Biochemist: The target is a cyclase from Chlorobiaceae: MHIQHSVIIRKPLEEVEAYLIDISNNCVWQEDVTESGLLTDGVIGKGTKAFEVRNIMNFPLRTEWKITAYQPGSSFSFASTSSVAPYEGTFNLEAVDMSTKVTFSFTIFHSGFNALFDPFMQGIFSRRFRKNLETLMTILENS

The starting minibinder is: DIKRLIVLAEILMYIIDEDDDTFSRRIKRLARKLYHVVKRLIRIIEDGDEDEDEEEKEELLEEIEELIKELTEALKEQQ

All structures and effects on binding here are a prediction model's presumably sensible guesses, not measurements.

How does the binder mutant Tyr14Trp + Tyr35His + Ile42Leu fare?

Structural biologist: Tyr14 is in helix 1 and the other two are in helix 2. Their contacts are unknown, since the starting binder has no reliable placement on the target. The mutant scores about level with it and is just as uncertainly placed, so the starting design remains the parent sequence.

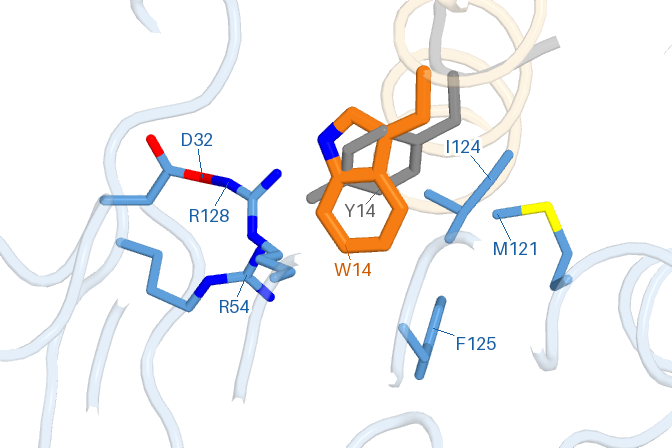
Tyr14Trp, with the old side chain gray, the new one orange and target residues blue, including Arg54, Met121, Ile124 and Phe125. These views use one predicted model apiece and draw its polar contacts as dashes; the description keeps to bonds found in a majority of the models.

Biochemist: What about Ile6Leu + Ile15Val + Leu71Tyr?

Structural biologist: Ile6 and Ile15 lie in helix 1 and Leu71 in helix 3, none with dependable contacts. This mutant is predicted to impair binding and is dropped. Its placement is also uncertain, so contacts cannot explain why.

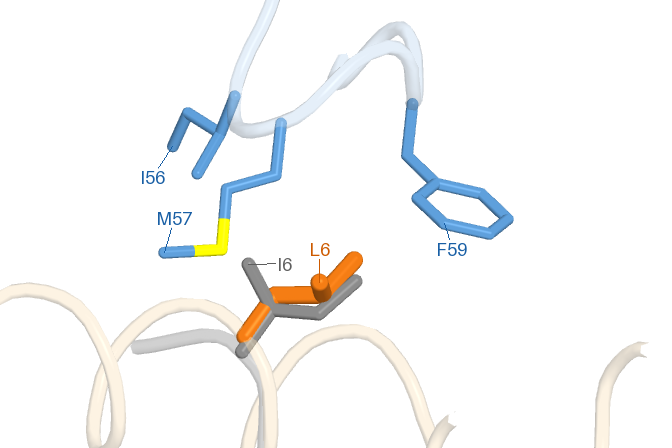
Ile6Leu near target Ile56, Met57 and Phe59, with the parent overlaid on the mutant's pose.

Biochemist: And Ile44Val alone?

Structural biologist: That trims one carbon from a helix 2 residue with no established target partner. It is predicted to make no real difference. The binder still lacks a convincing position, and the parent sequence stays.

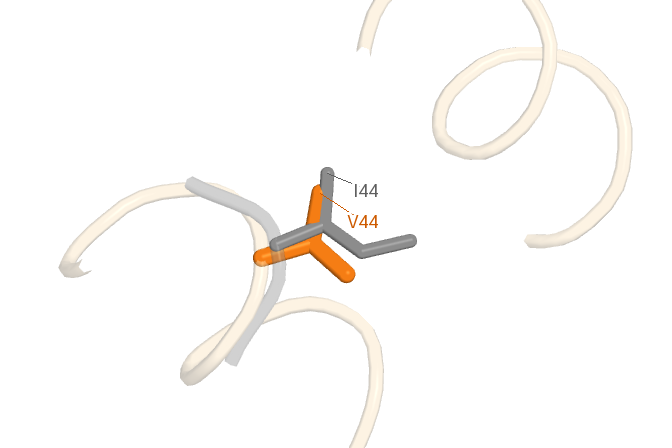
Ile44Val, with no target residue close enough to be drawn.

Biochemist: What happens with Ile11Phe + Ile16Met + Thr22Val?

Structural biologist: Ile11 and Ile16 belong to helix 1 and Thr22 to a loop, again without assignable contacts. The mutant is expected to be a far stronger binder and becomes the parent sequence.

It now has a defined position, with Phe11 lying against target His110, Asn114, Phe117 and Met121. Binder Met16 has no consistent partner, and Val22 only grazes target Arg127. The aromatic ring plausibly anchors helix 1 in a partly hydrophobic pocket, but the three mutations arrive together, so none can be credited alone.

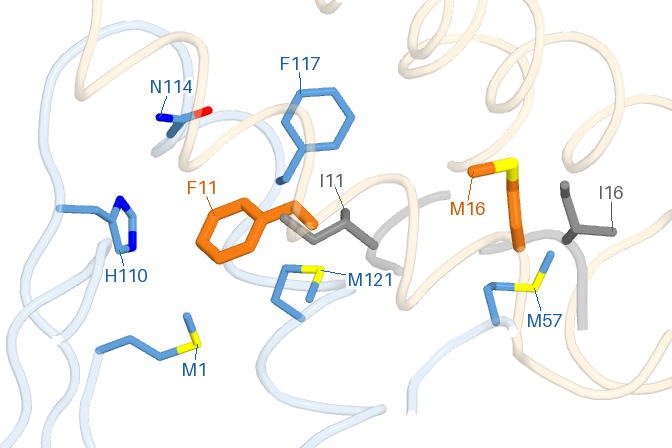
Ile11Phe + Ile16Met, with target residues including His110, Asn114, Phe117 and Met121.

Biochemist: What does Thr72Leu do?

Structural biologist: Thr72, in helix 3, touches only Phe117 on the target. The mutation is predicted to improve binding greatly and is carried forward. Leu72 reaches target Leu116, Phe117 and Phe120, although binder Ile15 loses its contact with that Phe117. A longer, nonpolar side chain probably covers this greasy stretch of target helix better than the small, polar threonine.

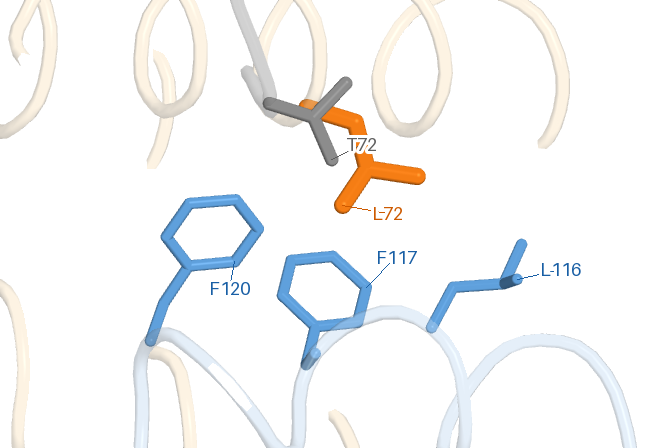
Thr72Leu beside target Leu116, Phe117 and Phe120.

Biochemist: How about Leu75Met, a turn further along helix 3?

Structural biologist: Leu75 rests on target Phe117 and Phe120. The swap is predicted to be harmless, but brings no gain and is not kept. Met75 meets the same two rings, which suggests that either medium-sized hydrophobic side chain serves here.

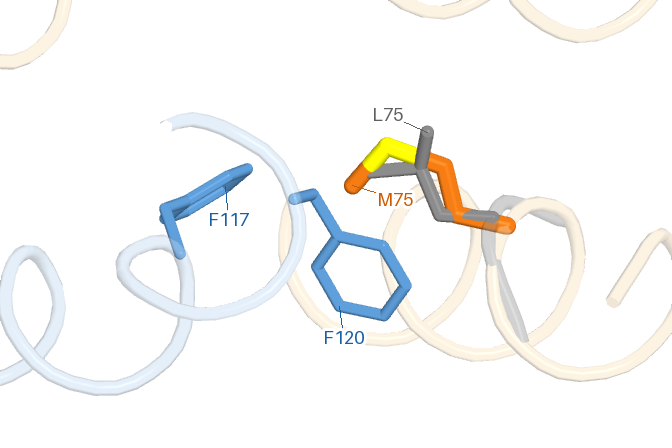
Leu75Met beside target Phe117 and Phe120.

Biochemist: What is the prediction for Ile15Asp?

Structural biologist: In the parent sequence, Ile15 of helix 1 leans on target Met121. The mutant scores far below the parent and no longer has a trustworthy placement. Aspartate likely costs twice, by putting a charge against a nonpolar surface and by being a poor helix former.

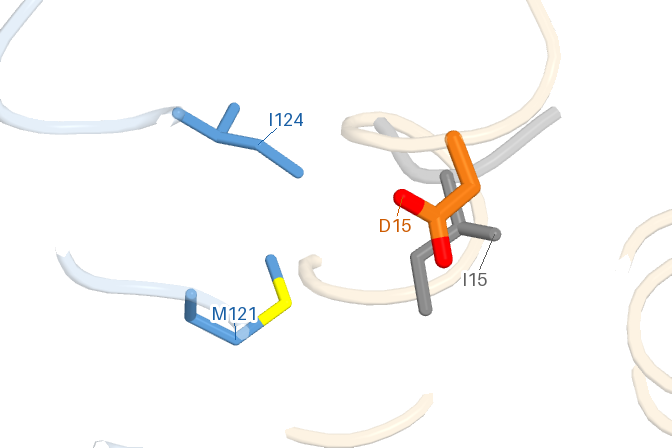
Ile15Asp overlaid on the parent's pose, near target Met121 and Ile124.

Biochemist: And Leu72Phe?

Structural biologist: Leu72 spans target Leu116, Phe117 and Phe120 from helix 3. With phenylalanine there, the design is expected to be a much weaker binder. Phe72 keeps target Leu116 and Phe120 but misses Phe117. Over in helix 1, binder Glu10 loses its salt bridge to target Arg54 and its contact with Ile56, touching target Leu61 instead. The rigid ring may be too bulky for this spot, shifting the binder as a whole.

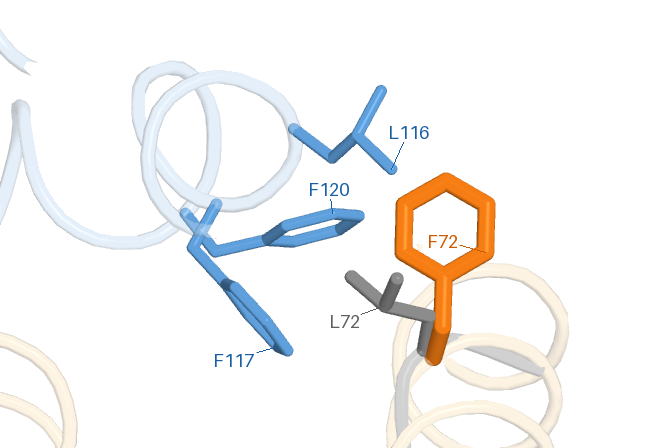
Leu72Phe with target Leu116, Phe117 and Phe120.

Biochemist: What comes of Lys3Asn + Glu18Thr + Leu71Tyr?

Structural biologist: Lys3 in helix 1 touches target Val84, and Leu71 in helix 3 touches target Phe117. Glu18, in a binder loop, lies against target Ile124 and forms a salt bridge with Arg127. The combination is predicted to be very harmful, and the binder cannot be placed reliably. Losing the charge pair or crowding position 71 could contribute, but the effects cannot be separated.

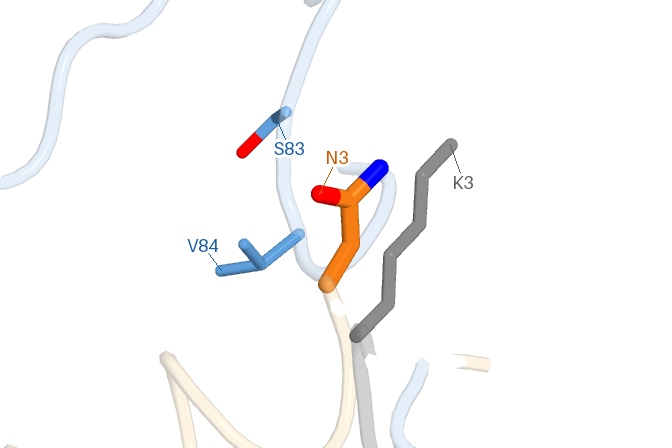
Lys3Asn overlaid on the parent's pose, near target Ser83 and Val84.

Biochemist: How does Ile42Ala + Leu72Val + Leu75Tyr compare?

Structural biologist: Ile42 in helix 2 has no regular target partner. Both helix 3 leucines contact target Phe117 and Phe120, and Leu72 also meets target Leu116. This mutant is predicted to impair binding severely.

Ala42 still has no partner, Val72 only brushes target Leu116 and Phe120, and Tyr75 retains just Phe120. Binder Ile68 and Gln79 lose target Phe113 and Phe120, respectively. In exchange, binder Leu12 and Ile15 pick up target Phe117, with Ile15 also reaching Phe120. Helix 3 seems to loosen its grip, though no single mutation can take the blame.

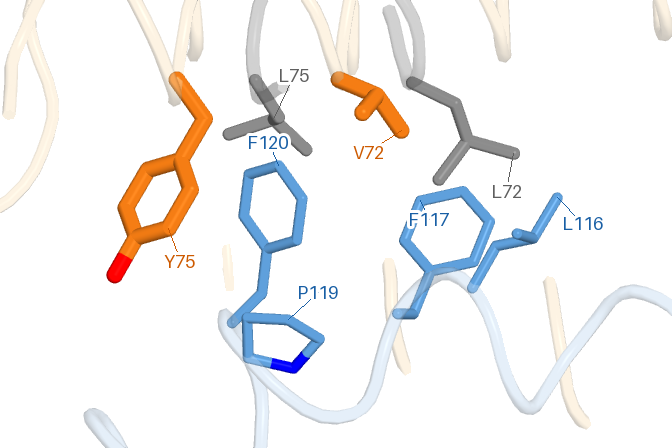
Leu72Val + Leu75Tyr with target Leu116, Phe117, Pro119 and Phe120.

Biochemist: What about Ala9Leu?

Structural biologist: Ala9, in helix 1, makes no persistent contact with the target. The mutant scores about the same as the parent sequence, which stays. Leu9 does reach target Phe59, but perhaps this contact is too peripheral to add much.

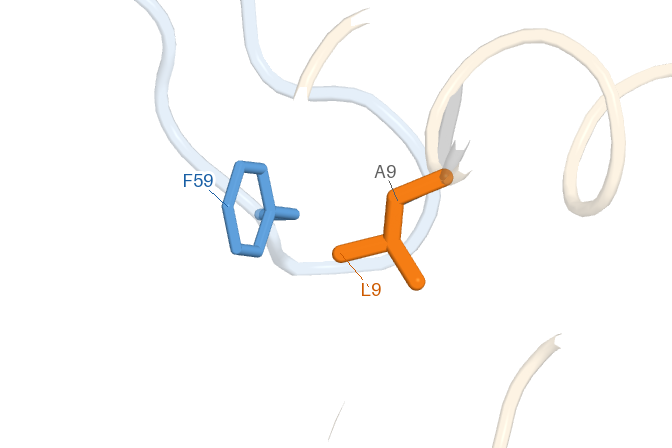
Ala9Leu beside target Phe59.

Biochemist: And its neighbor, with Leu8Asn?

Structural biologist: Leu8 sits against target Phe113 and Phe117. The mutant is expected to be a far weaker binder, and it has no clear position on the target. Asparagine is close to leucine in size, so the likely trouble is a polar amide facing two aromatic rings without good hydrogen-bond partners.

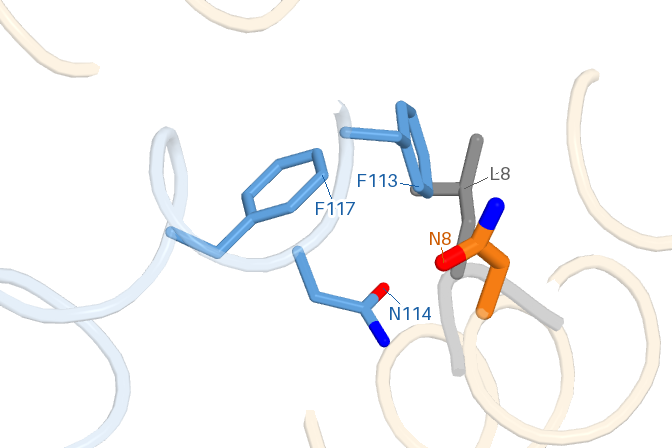
Leu8Asn with target Phe113, Asn114 and Phe117.

Biochemist: What does Ile15Asn give?

Structural biologist: This replaces the helix 1 isoleucine on target Met121 with a polar but uncharged residue. It is predicted to be very harmful, and the placement again becomes unreliable. Charge alone therefore seems not to explain the aspartate result. Loss of hydrophobic bulk fits both.

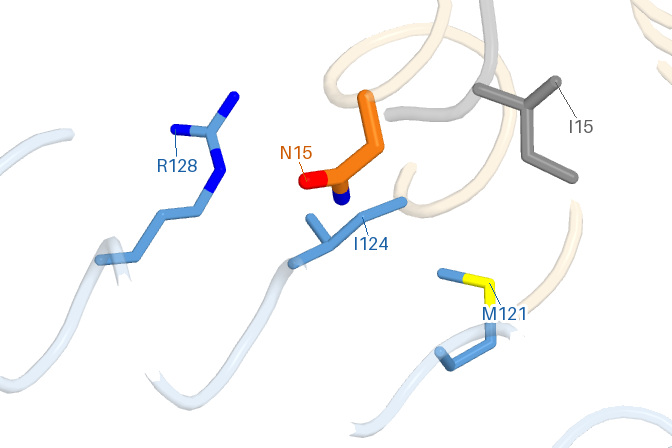
Ile15Asn overlaid on the parent's pose, near target Met121, Ile124 and Arg128.

Biochemist: How does Lys3Gln do?

Structural biologist: Lys3 meets target Val84 from the start of helix 1. The mutation is predicted to be neutral and is not adopted. Gln3 keeps target Val84 and adds Leu61, while binder Ala9 and Ile42 gain target Met57 and Phe59, respectively. The positive charge looks dispensable, and the added contacts bring no evident benefit.

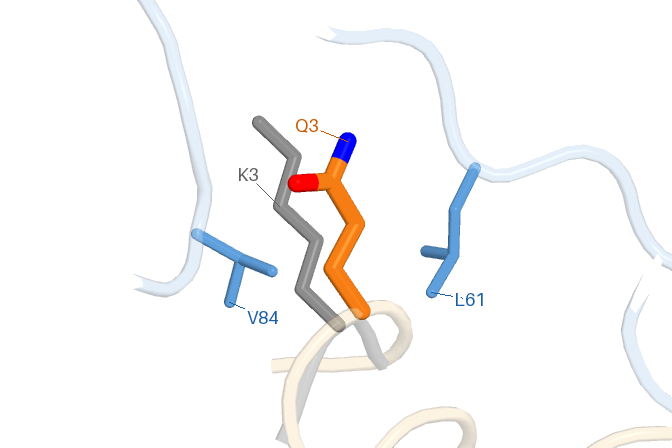
Lys3Gln near target Leu61 and Val84, with the parent overlaid on the mutant's pose.

Biochemist: And Ile15Glu?

Structural biologist: Here the isoleucine touching target Met121 gives way to a longer acid. The mutant scores far below the parent sequence, with no dependable placement. Glutamate is comfortable in helices, so poor helix formation is unlikely to be the shared cause at position 15. The site apparently needs a nonpolar side chain.

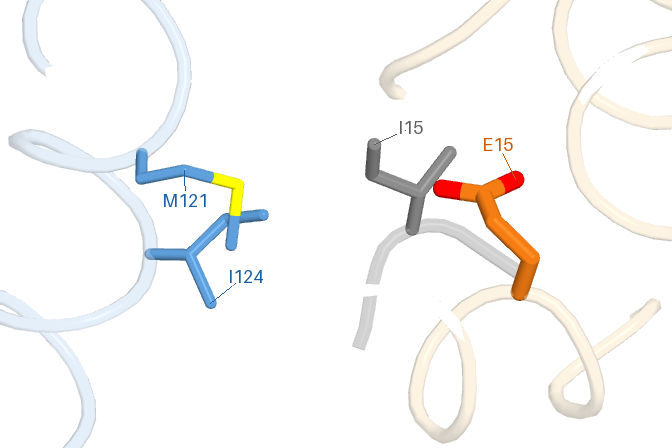
Ile15Glu overlaid on the parent's pose, near target Met121 and Ile124.

Biochemist: What happens with Leu71Thr?

Structural biologist: Leu71 in helix 3 contacts target Phe117. The mutation is predicted to be harmless without being helpful, so the parent sequence stands.

Thr71 only skims that ring. Binder Val7, Met13 and Ile15 gain target Ala85, Leu61 and Phe117, respectively. Meanwhile, binder Ile6 loses target Phe59 and Leu61, and Glu10 loses its salt bridge to target Arg54. These shifts may roughly cancel.

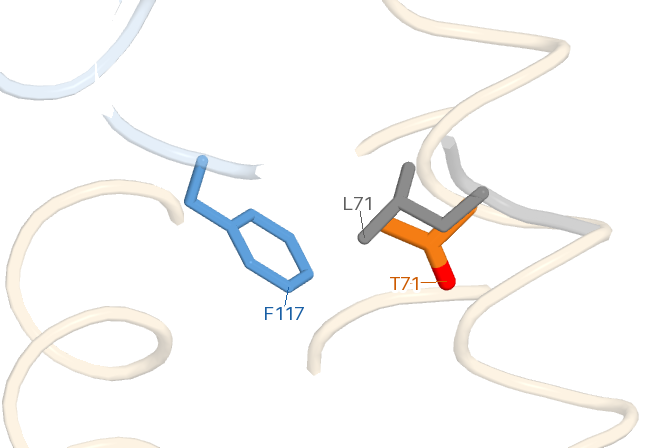
Leu71Thr beside target Phe117.

Biochemist: Which design comes out best overall?

Structural biologist: The one carrying Ile11Phe + Ile16Met + Thr22Val + Thr72Leu. It is expected to be a far stronger binder than the starting design, and its interface is modelled with confidence. Its sequence is: DIKRLIVLAEFLMYIMDEDDDVFSRRIKRLARKLYHVVKRLIRIIEDGDEDEDEEEKEELLEEIEELIKELLEALKEQQ

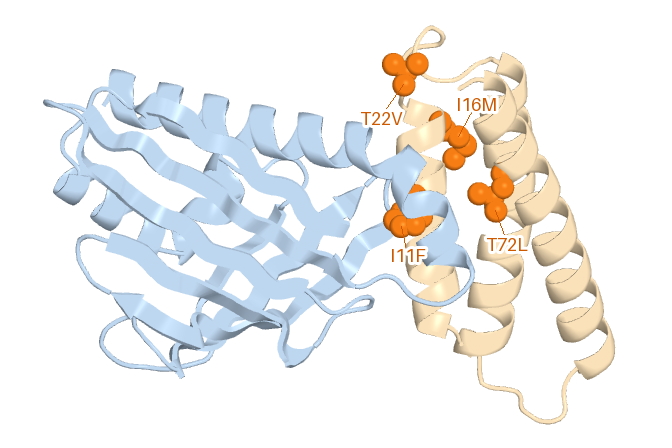
The whole final complex, with the target pale blue, the binder pale orange and side chains that differ from the start as orange spheres.

Biochemist: So what does this target want from a binder?

Structural biologist: The predictions favor a hydrophobic face, formed by binder helices 1 and 3, covering target Phe113, Leu116, Phe117, Phe120 and Met121. Single mutations give the clearest support to binder Leu8, Ile15 and Leu72. Binder Phe11 sits centrally, although its contribution is never isolated. Ile68 and either leucine or methionine at 75 extend that face.

Around it, binder Ile6 and Met13 cover target Phe59, Glu10 and Tyr14 make polar contacts with target Arg54, and Glu18 pairs with target Arg127. The Glu10 salt bridge may be expendable, and binder positions 3, 9 and 71 tolerate glutamine, leucine and threonine, respectively.

The predictions argue against polar side chains at 8 and polar or acidic ones at 15. At 72 they favor leucine over both the smaller threonine and the bulkier phenylalanine. Valine at 72 and tyrosine at 71 or 75 also deserve caution, though they appear only alongside other mutations.